The target is a DUF6801 domain-containing protein from Amycolatopsis.

Target sequence: MGFRRFLTASTATVLVLAGTAGPARAATTYDTPPGGVLYNCTFPGVGPQPVTAVAEFTGPDGVAAGSTFPITGISGTIYLGTTTRNLMRALGYDGVRGTGMVPVTASNATLDSSTGGTIPEQYWPPLTGTIGFAAGSESFVAGGPGVIVFGTGTPFSLTLQFHRAPNNTWTTAWVSSCTLKVTSPAQNTLFSPDLLVT

Starting nanobody, numbered sequentially along the chain: EVQLVESGGGVVQPGGSLRLSCAASGFTFSDQFDYWYRQAAGIERELIATIFLGDDKDYVDSVKGRFTISRDNSENTMYLQMNSLRAEDTGLYYCARERLYRRGKTYWGQGTLVTVSS

Predicted structure:
Amino acid sequence: MGFRRFLTASTATVLVLAGTAGPARAATTYDTPPGGVLYNCTFPGVGPQPVTAVAEFTGPDGVAAGSTFPITGISGTIYLGTTTRNLMRALGYDGVRGTGMVPVTASNATLDSSTGGTIPEQYWPPLTGTIGFAAGSESFVAGGPGVIVFGTGTPFSLTLQFHRAPNNTWTTAWVSSCTLKVTSPAQNTLFSPDLLVT
Amino acid sequence: EVQLVESGGGVVQPGGSLRLSCAASGFTFSDQFDYWYRQAAGIERELIATIFLGDDKDYVDSVKGRFTISRDNSENTMYLQMNSLRAEDTGLYYCARERLYRRGKTYWGQGTLVTVSS
Repeated sequence: MGFRRFLTASTATVLVLAGTAGPARAATTYDTPPGGVLYNCTFPGVGPQPVTAVAEFTGPDGVAAGSTFPITGISGTIYLGTTTRNLMRALGYDGVRGTGMVPVTASNATLDSSTGGTIPEQYWPPLTGTIGFAAGSESFVAGGPGVIVFGTGTPFSLTLQFHRAPNNTWTTAWVSSCTLKVTSPAQNTLFSPDLLVT
Repeated sequence: EVQLVESGGGVVQPGGSLRLSCAASGFTFSDQFDYWYRQAAGIERELIATIFLGDDKDYVDSVKGRFTISRDNSENTMYLQMNSLRAEDTGLYYCARERLYRRGKTYWGQGTLVTVSS
């Protein structure tokens, strides 16, 4: 009775459960603040115009100090202001495609690599004007124990082509240059939550 | 649990006016885009008026100059003032609100009927 009970209680239960599961599947969604983040971006014919950026990404819910870790699924929407939307409409532009993203920065970490993002071919119903980006990825090396605070990067650029509704053609590439808008009071540009470093 | 409820629809003669209201319940938002859509019978729902951050407003040409979108964030309510109504304005009017959080989740009302007839 004692030997068989001892083997099943001590060896099978503890060793199997303790030895196989890693934390590799733990993930957290990080989001820009409610209301998004304000930028000025350049567009054909108007120069810098205000836009609102909303972004999110997936990252780990904790990392070891000094470790390399990815963040993935950097995606979001850049909402055009009325002046830019009206100009796009007047030019006959009803869509956009290209490459780029709002880059993610990190305190207490060093950027290791970035893939950039994509801007899939997308179209604008009347009264709309947005630039959706997706599939961005970055890698960081964590600093010492504490937290990493993620932020929205500046400056950055988007490489855009616009769709011409009247003749169903695409423009050549146009580079939109984006910088954080200075606001009063100062805007919150930080993702939530913070990332724990142990 | 965000809900939007439209009111103020009804029957009105051509040239008349109506004021639609859209009350939001659940969470109070101050950082959102607000919309009015309309849907005539047999036609897809169309966006007719928008109000963005900083009260930046836009309208489709068919309602520009006749309709005014507004909101009162302290009352968590948006409005559509409709003047000089025409028979072609008949339809279901929906409010919608887009949270600028987690990729702009959109909330919809159930609609209020506006009938413009002589």

All structures and effects here are computed by a predictive model, and none is measured in a lab.

## Mutant 1: positions 102 and 106

What does R102->G/T106->R do in the binder's CDR3?

Prediction: The pair is expected to enhance affinity over the start, and becomes the running best. R102 forms a salt bridge with target D31, whereas G102 makes a backbone-to-backbone hydrogen bond with target A55. The backbone of binder R103 also gains a bond to target T77, so glycine may let the loop settle against the target's strands. Position 106 has no lasting contact either way, but neither replacement is tested alone.

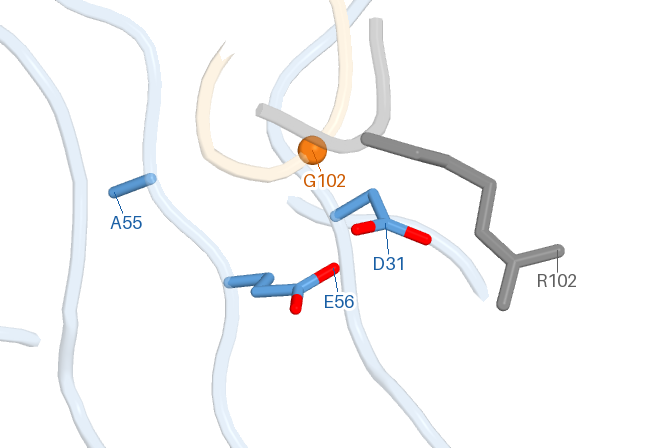
R102->G near target D31, A55 and E56, with the old side chain gray, the new one orange and target residues blue. Only one of the repeated predictions is pictured each time, with dashes for its possible hydrogen bonds; some don't hold up in repeat predictions, and the text doesn't count them.

## Mutant 2: tyrosine at 104

How does G104->Y fare, further along CDR3?

Prediction: It is expected to reduce affinity sharply relative to the running best. G104 only grazes target V54 and Y79, and the mutant cannot be placed reliably on the target. A large ring may not fit there.

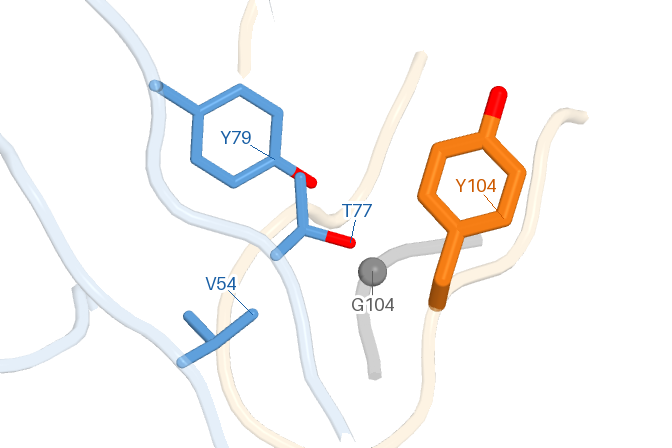
G104->Y laid onto the earlier design's pose, beside target V54, T77 and Y79.

## Mutant 3: phenylalanine at 101

What happens when Y101->F removes a hydroxyl from CDR3?

Prediction: Affinity is expected to stay about the same, and the running best keeps tyrosine. Phenylalanine loses the hydrogen bond to target D31 but still rests against target D31 and P34, suggesting that the hydroxyl adds little.

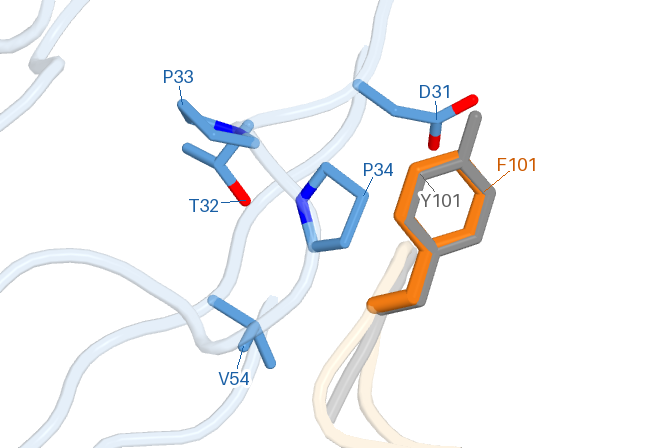
Y101->F beside target D31, P33 and P34.

## Mutant 4: glutamate at 31

Does D31->E, a longer acid in the binder's CDR1, matter?

Prediction: No real change in affinity is expected, so aspartate stays. Both side chains lie against G35 in a target loop, and the extra reach finds no new partner.

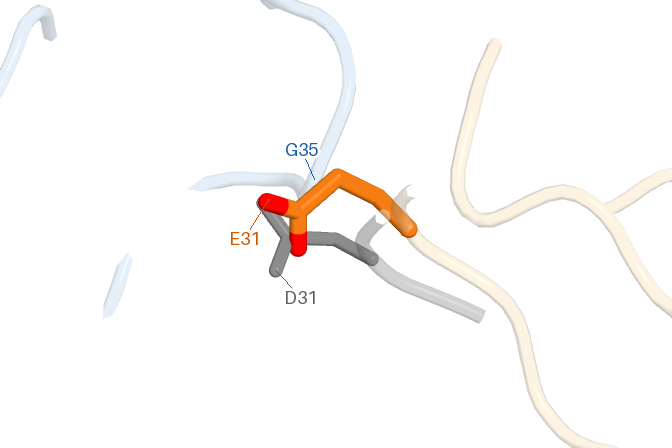
Binder D31->E next to target G35.

## Mutant 5: serine at 102

What about adding a small side chain to CDR3 with G102->S?

Prediction: This replacement is expected to reduce affinity. Serine hydrogen-bonds to target D31 and touches target V54, A55 and E56, but glycine's backbone bond to A55 is gone. Binder Y101 loses its bond to target D31 and its contact with target P34. Gains elsewhere, including a salt bridge from binder R103 to target D31, apparently do not compensate.

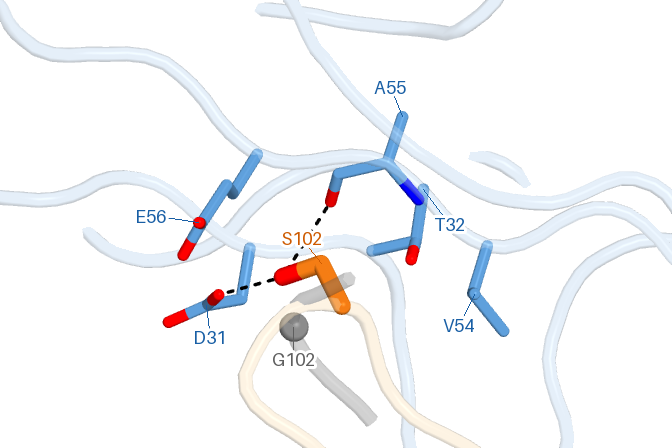
G102->S among target D31, V54, A55 and E56.

## Mutant 6: positions 56 and 103

How does D56->G/R103->K, spanning CDR2 and CDR3, compare with the running best?

Prediction: Together they are expected to reduce affinity. Lysine preserves arginine's contacts, including the salt bridge to target E56. Glycine gives up D56's hydrogen bond and packing with target T82, and binder D31 leaves target G35. That points toward position 56, though the pair cannot settle the cause.

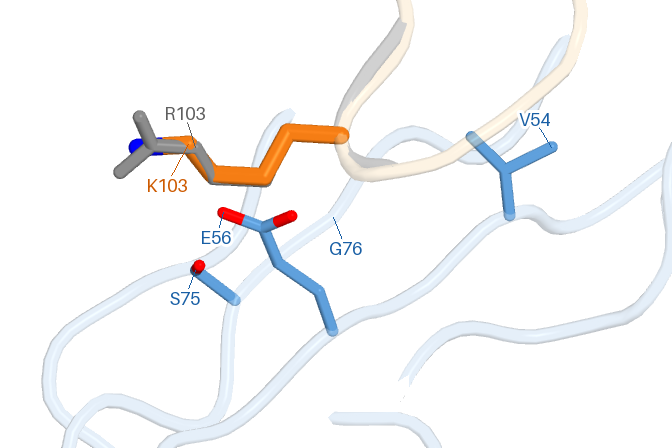
R103->K beside target E56, S75 and G76.

## Mutant 7: alanine at 104

What does a single methyl group, G104->A, do in CDR3?

Prediction: Reduced affinity is expected. Like glycine, alanine just brushes target V54 and Y79, but its neighbors change: binder Y101 loses its hydrogen bond to target D31, and binder R103 comes off target S75 and G76. Since tyrosine also scores poorly here, the loop may need glycine's small size or backbone freedom.

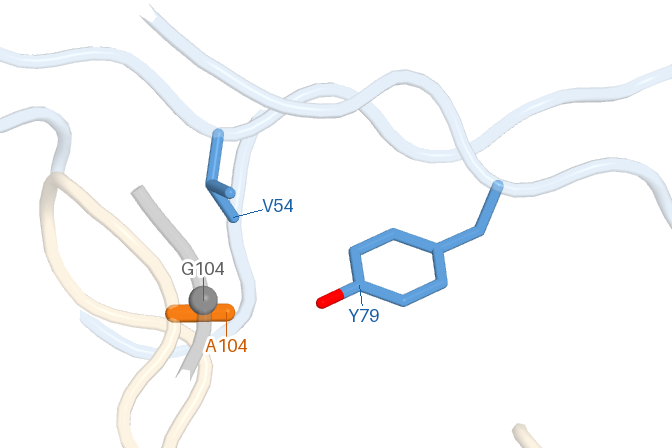
G104->A near target V54 and Y79.

## Mutant 8: proline at 103

How does CDR3 respond to R103->P?

Prediction: Proline is expected to reduce affinity greatly. Arginine forms a salt bridge with target E56, lies along target S75 and G76, and bonds to target T77 through its backbone. Proline, lacking both a charge and a backbone NH, only touches E56. Binder G102's bond to target A55 also disappears, which suggests a distorted loop.

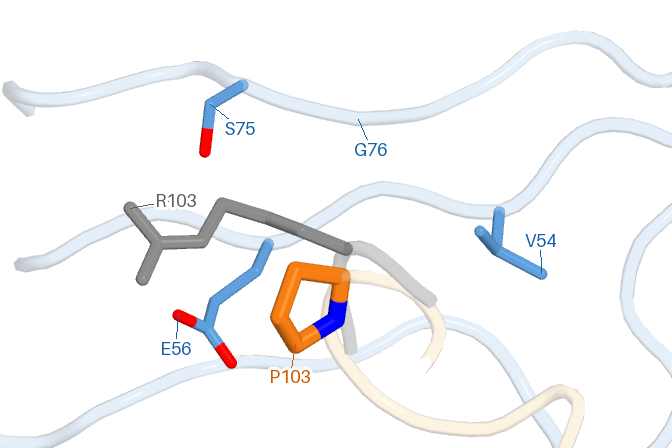
R103->P beside target E56, S75 and G76.

## Mutant 9: positions 58 and 59

What follows from D58->F/Y59->N in CDR2?

Prediction: A large reduction in affinity is expected. In the running best, D58 pairs with the positive charge of target R89 and contacts target L127, which binder Y59 scarcely reaches. Phenylalanine cannot form that salt bridge, but the mutant's placement is too uncertain to show what happens, and either replacement could be responsible.

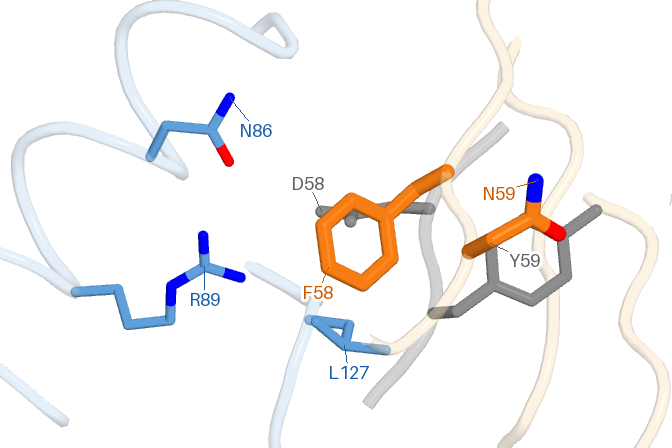
D58->F/Y59->N near target N86, R89 and L127.

## Mutant 10: threonine at 105

Does removing a CDR3 charge with K105->T change anything?

Prediction: It is expected to enhance affinity, and joins the running best. Neither lysine nor threonine keeps a steady hold on the target, so the contacts do not explain the gain.

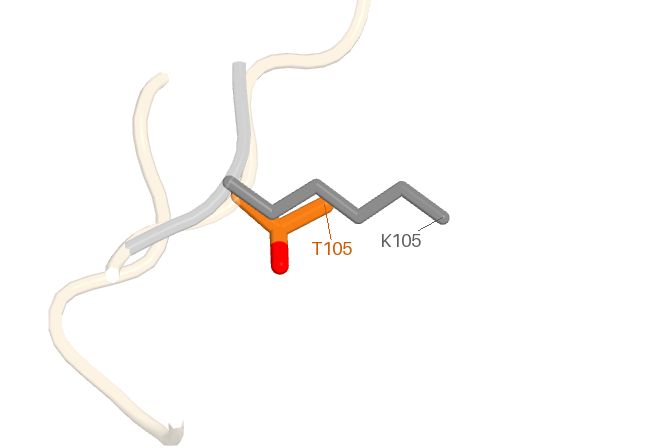
K105->T, with no target residue close enough to draw.

## Mutant 11: aspartate at 52

What if F52->D swaps a CDR2 ring for a small acid?

Prediction: The swap is expected to enhance affinity greatly, and is carried forward. F52 leans on target R85, while D52 hydrogen-bonds to both the backbone and side chain of target T82. Binder F33 now meets R85, and binder D58 contacts T82 and bonds to target N86, although binder D56 loses a hydrogen bond to T82. A short hydrogen-bond acceptor seems to suit this polar, positively charged helix better than a hydrophobic ring.

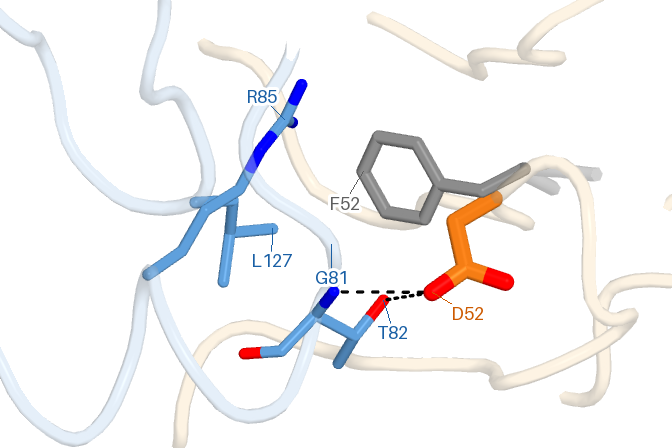
F52->D beside target G81, T82 and R85.

## Mutant 12: another pair at 58 and 59

How does D58->Q/Y59->P affect CDR2 in the new running best?

Prediction: This pair is expected to reduce affinity severely. Beforehand, D58 bonds to target N86 and sits against target T82 and L127, while Y59 skims L127. The mutant has no dependable modelled position. Both poorly ranked pairs here remove the acid, but both also replace the tyrosine, and proline may additionally disturb the backbone.

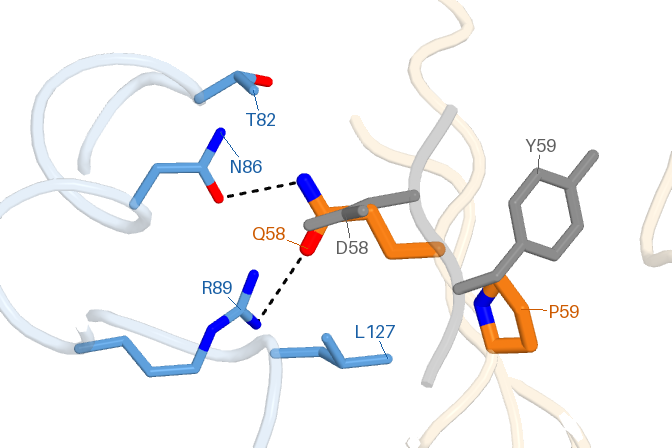
D58->Q/Y59->P near target T82, N86, R89 and L127.

## Mutant 13: tyrosine at 102

What does an aromatic ring bring to CDR3 in G102->Y?

Prediction: Affinity is expected to fall steeply. Tyrosine makes only glancing contact with target D31, V54 and E56. The backbone bonds from binder position 102 to target A55 and from binder R103 to target T77 both vanish. Arginine and serine also lack the A55 bond, so a side chain here probably obstructs that pairing.

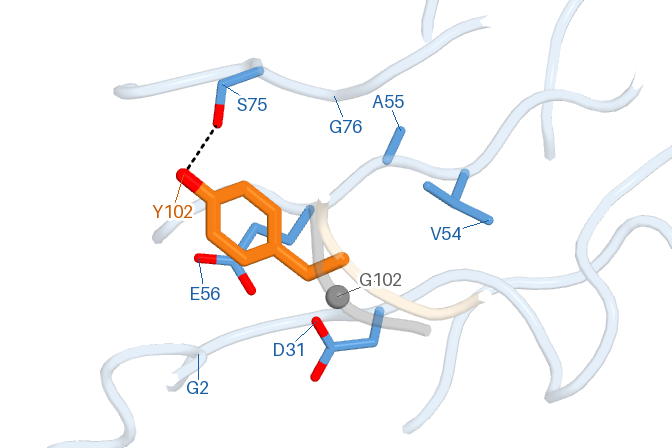
G102->Y among target D31, V54, A55 and E56.

## Mutant 14: tyrosine at 56

And the same ring in CDR2, with D56->Y?

Prediction: It is expected to reduce affinity substantially. Tyrosine still touches target T82 but lacks the hydrogen bond made by D56's backbone. Binder D52 loses its bond to the T82 backbone, and binder D58 and F33 lose their packing with target T82 and R85, respectively. Despite a new salt bridge from D58 to R85, the bulk appears to unsettle the network around the helix.

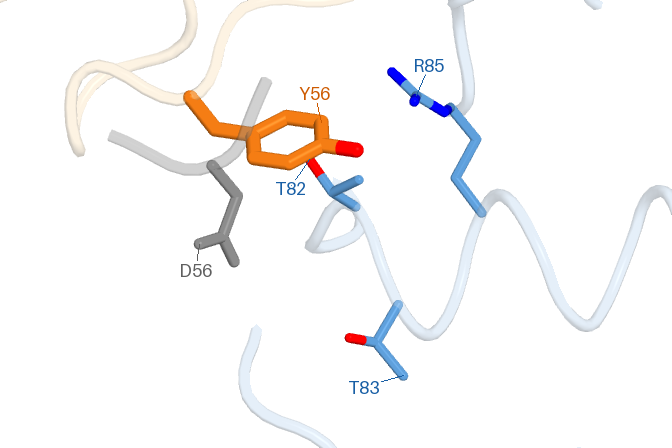
D56->Y beside target T82, T83 and R85.

## Mutant 15: positions 33 and 103

What comes of F33->R/R103->P, across CDR1 and CDR3?

Prediction: The combination is expected to reduce affinity strongly. At position 33, arginine keeps contact with target Y79 but trades target R85 for T128. P103 retains none of arginine's contacts with the target's strands, and binder D52 loses a hydrogen bond to target T82. R103->P alone is already very costly in mutant 8, so the share of F33->R is unclear.

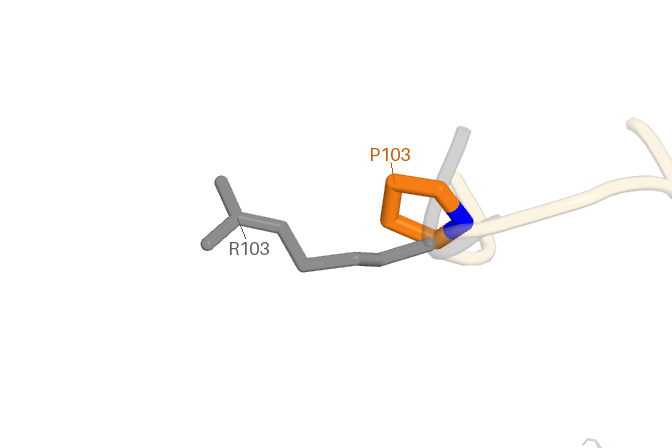
R103->P with the old binder laid onto the new pose, and no target residue close enough to draw.

## What the predictions favor

The best design overall carries F52->D/R102->G/K105->T/T106->R and is predicted to bind far more strongly than the start, with a confidently modelled interface.

Final sequence: EVQLVESGGGVVQPGGSLRLSCAASGFTFSDQFDYWYRQAAGIERELIATIDLGDDKDYVDSVKGRFTISRDNSENTMYLQMNSLRAEDTGLYYCARERLYGRGTRYWGQGTLVTVSS

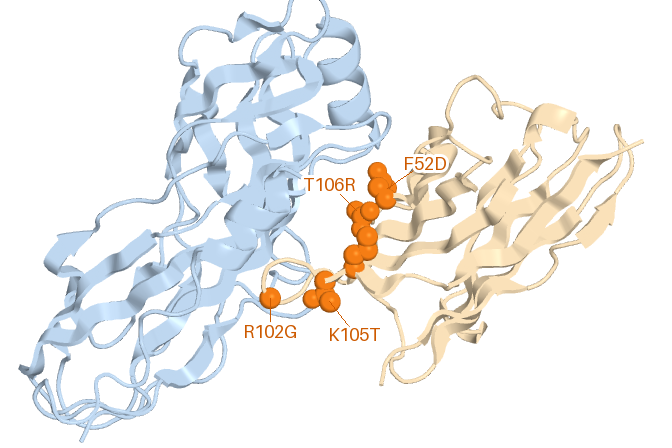
The final complex, with the target pale blue, the binder pale orange and side chains that differ from the start as orange spheres.

Along the target's strands, the predictions favor a CDR3 that binds through its backbone, with glycine at 102 pairing with target A55 and glycine also at 104. Position 103 suits a long positive side chain facing target E56, and 101 accepts tyrosine or phenylalanine. Binder E98 and L100 contact target Y79, and framework L47 and V60 meet target L127, though none of these is varied.

At the target's helix, the favored design has short acids at binder positions 52, 56 and 58, gathered around target T82 and N86, with binder F33 against target Y79 and R85. The evidence is clearest at 52, since 58 and 33 change only in pairs. Threonine is preferred to lysine at 105 for no visible reason. The predictions argue against side chains at 102 or 104, proline at 103, aromatic bulk at 52 or 56, and replacing D58 and Y59 together.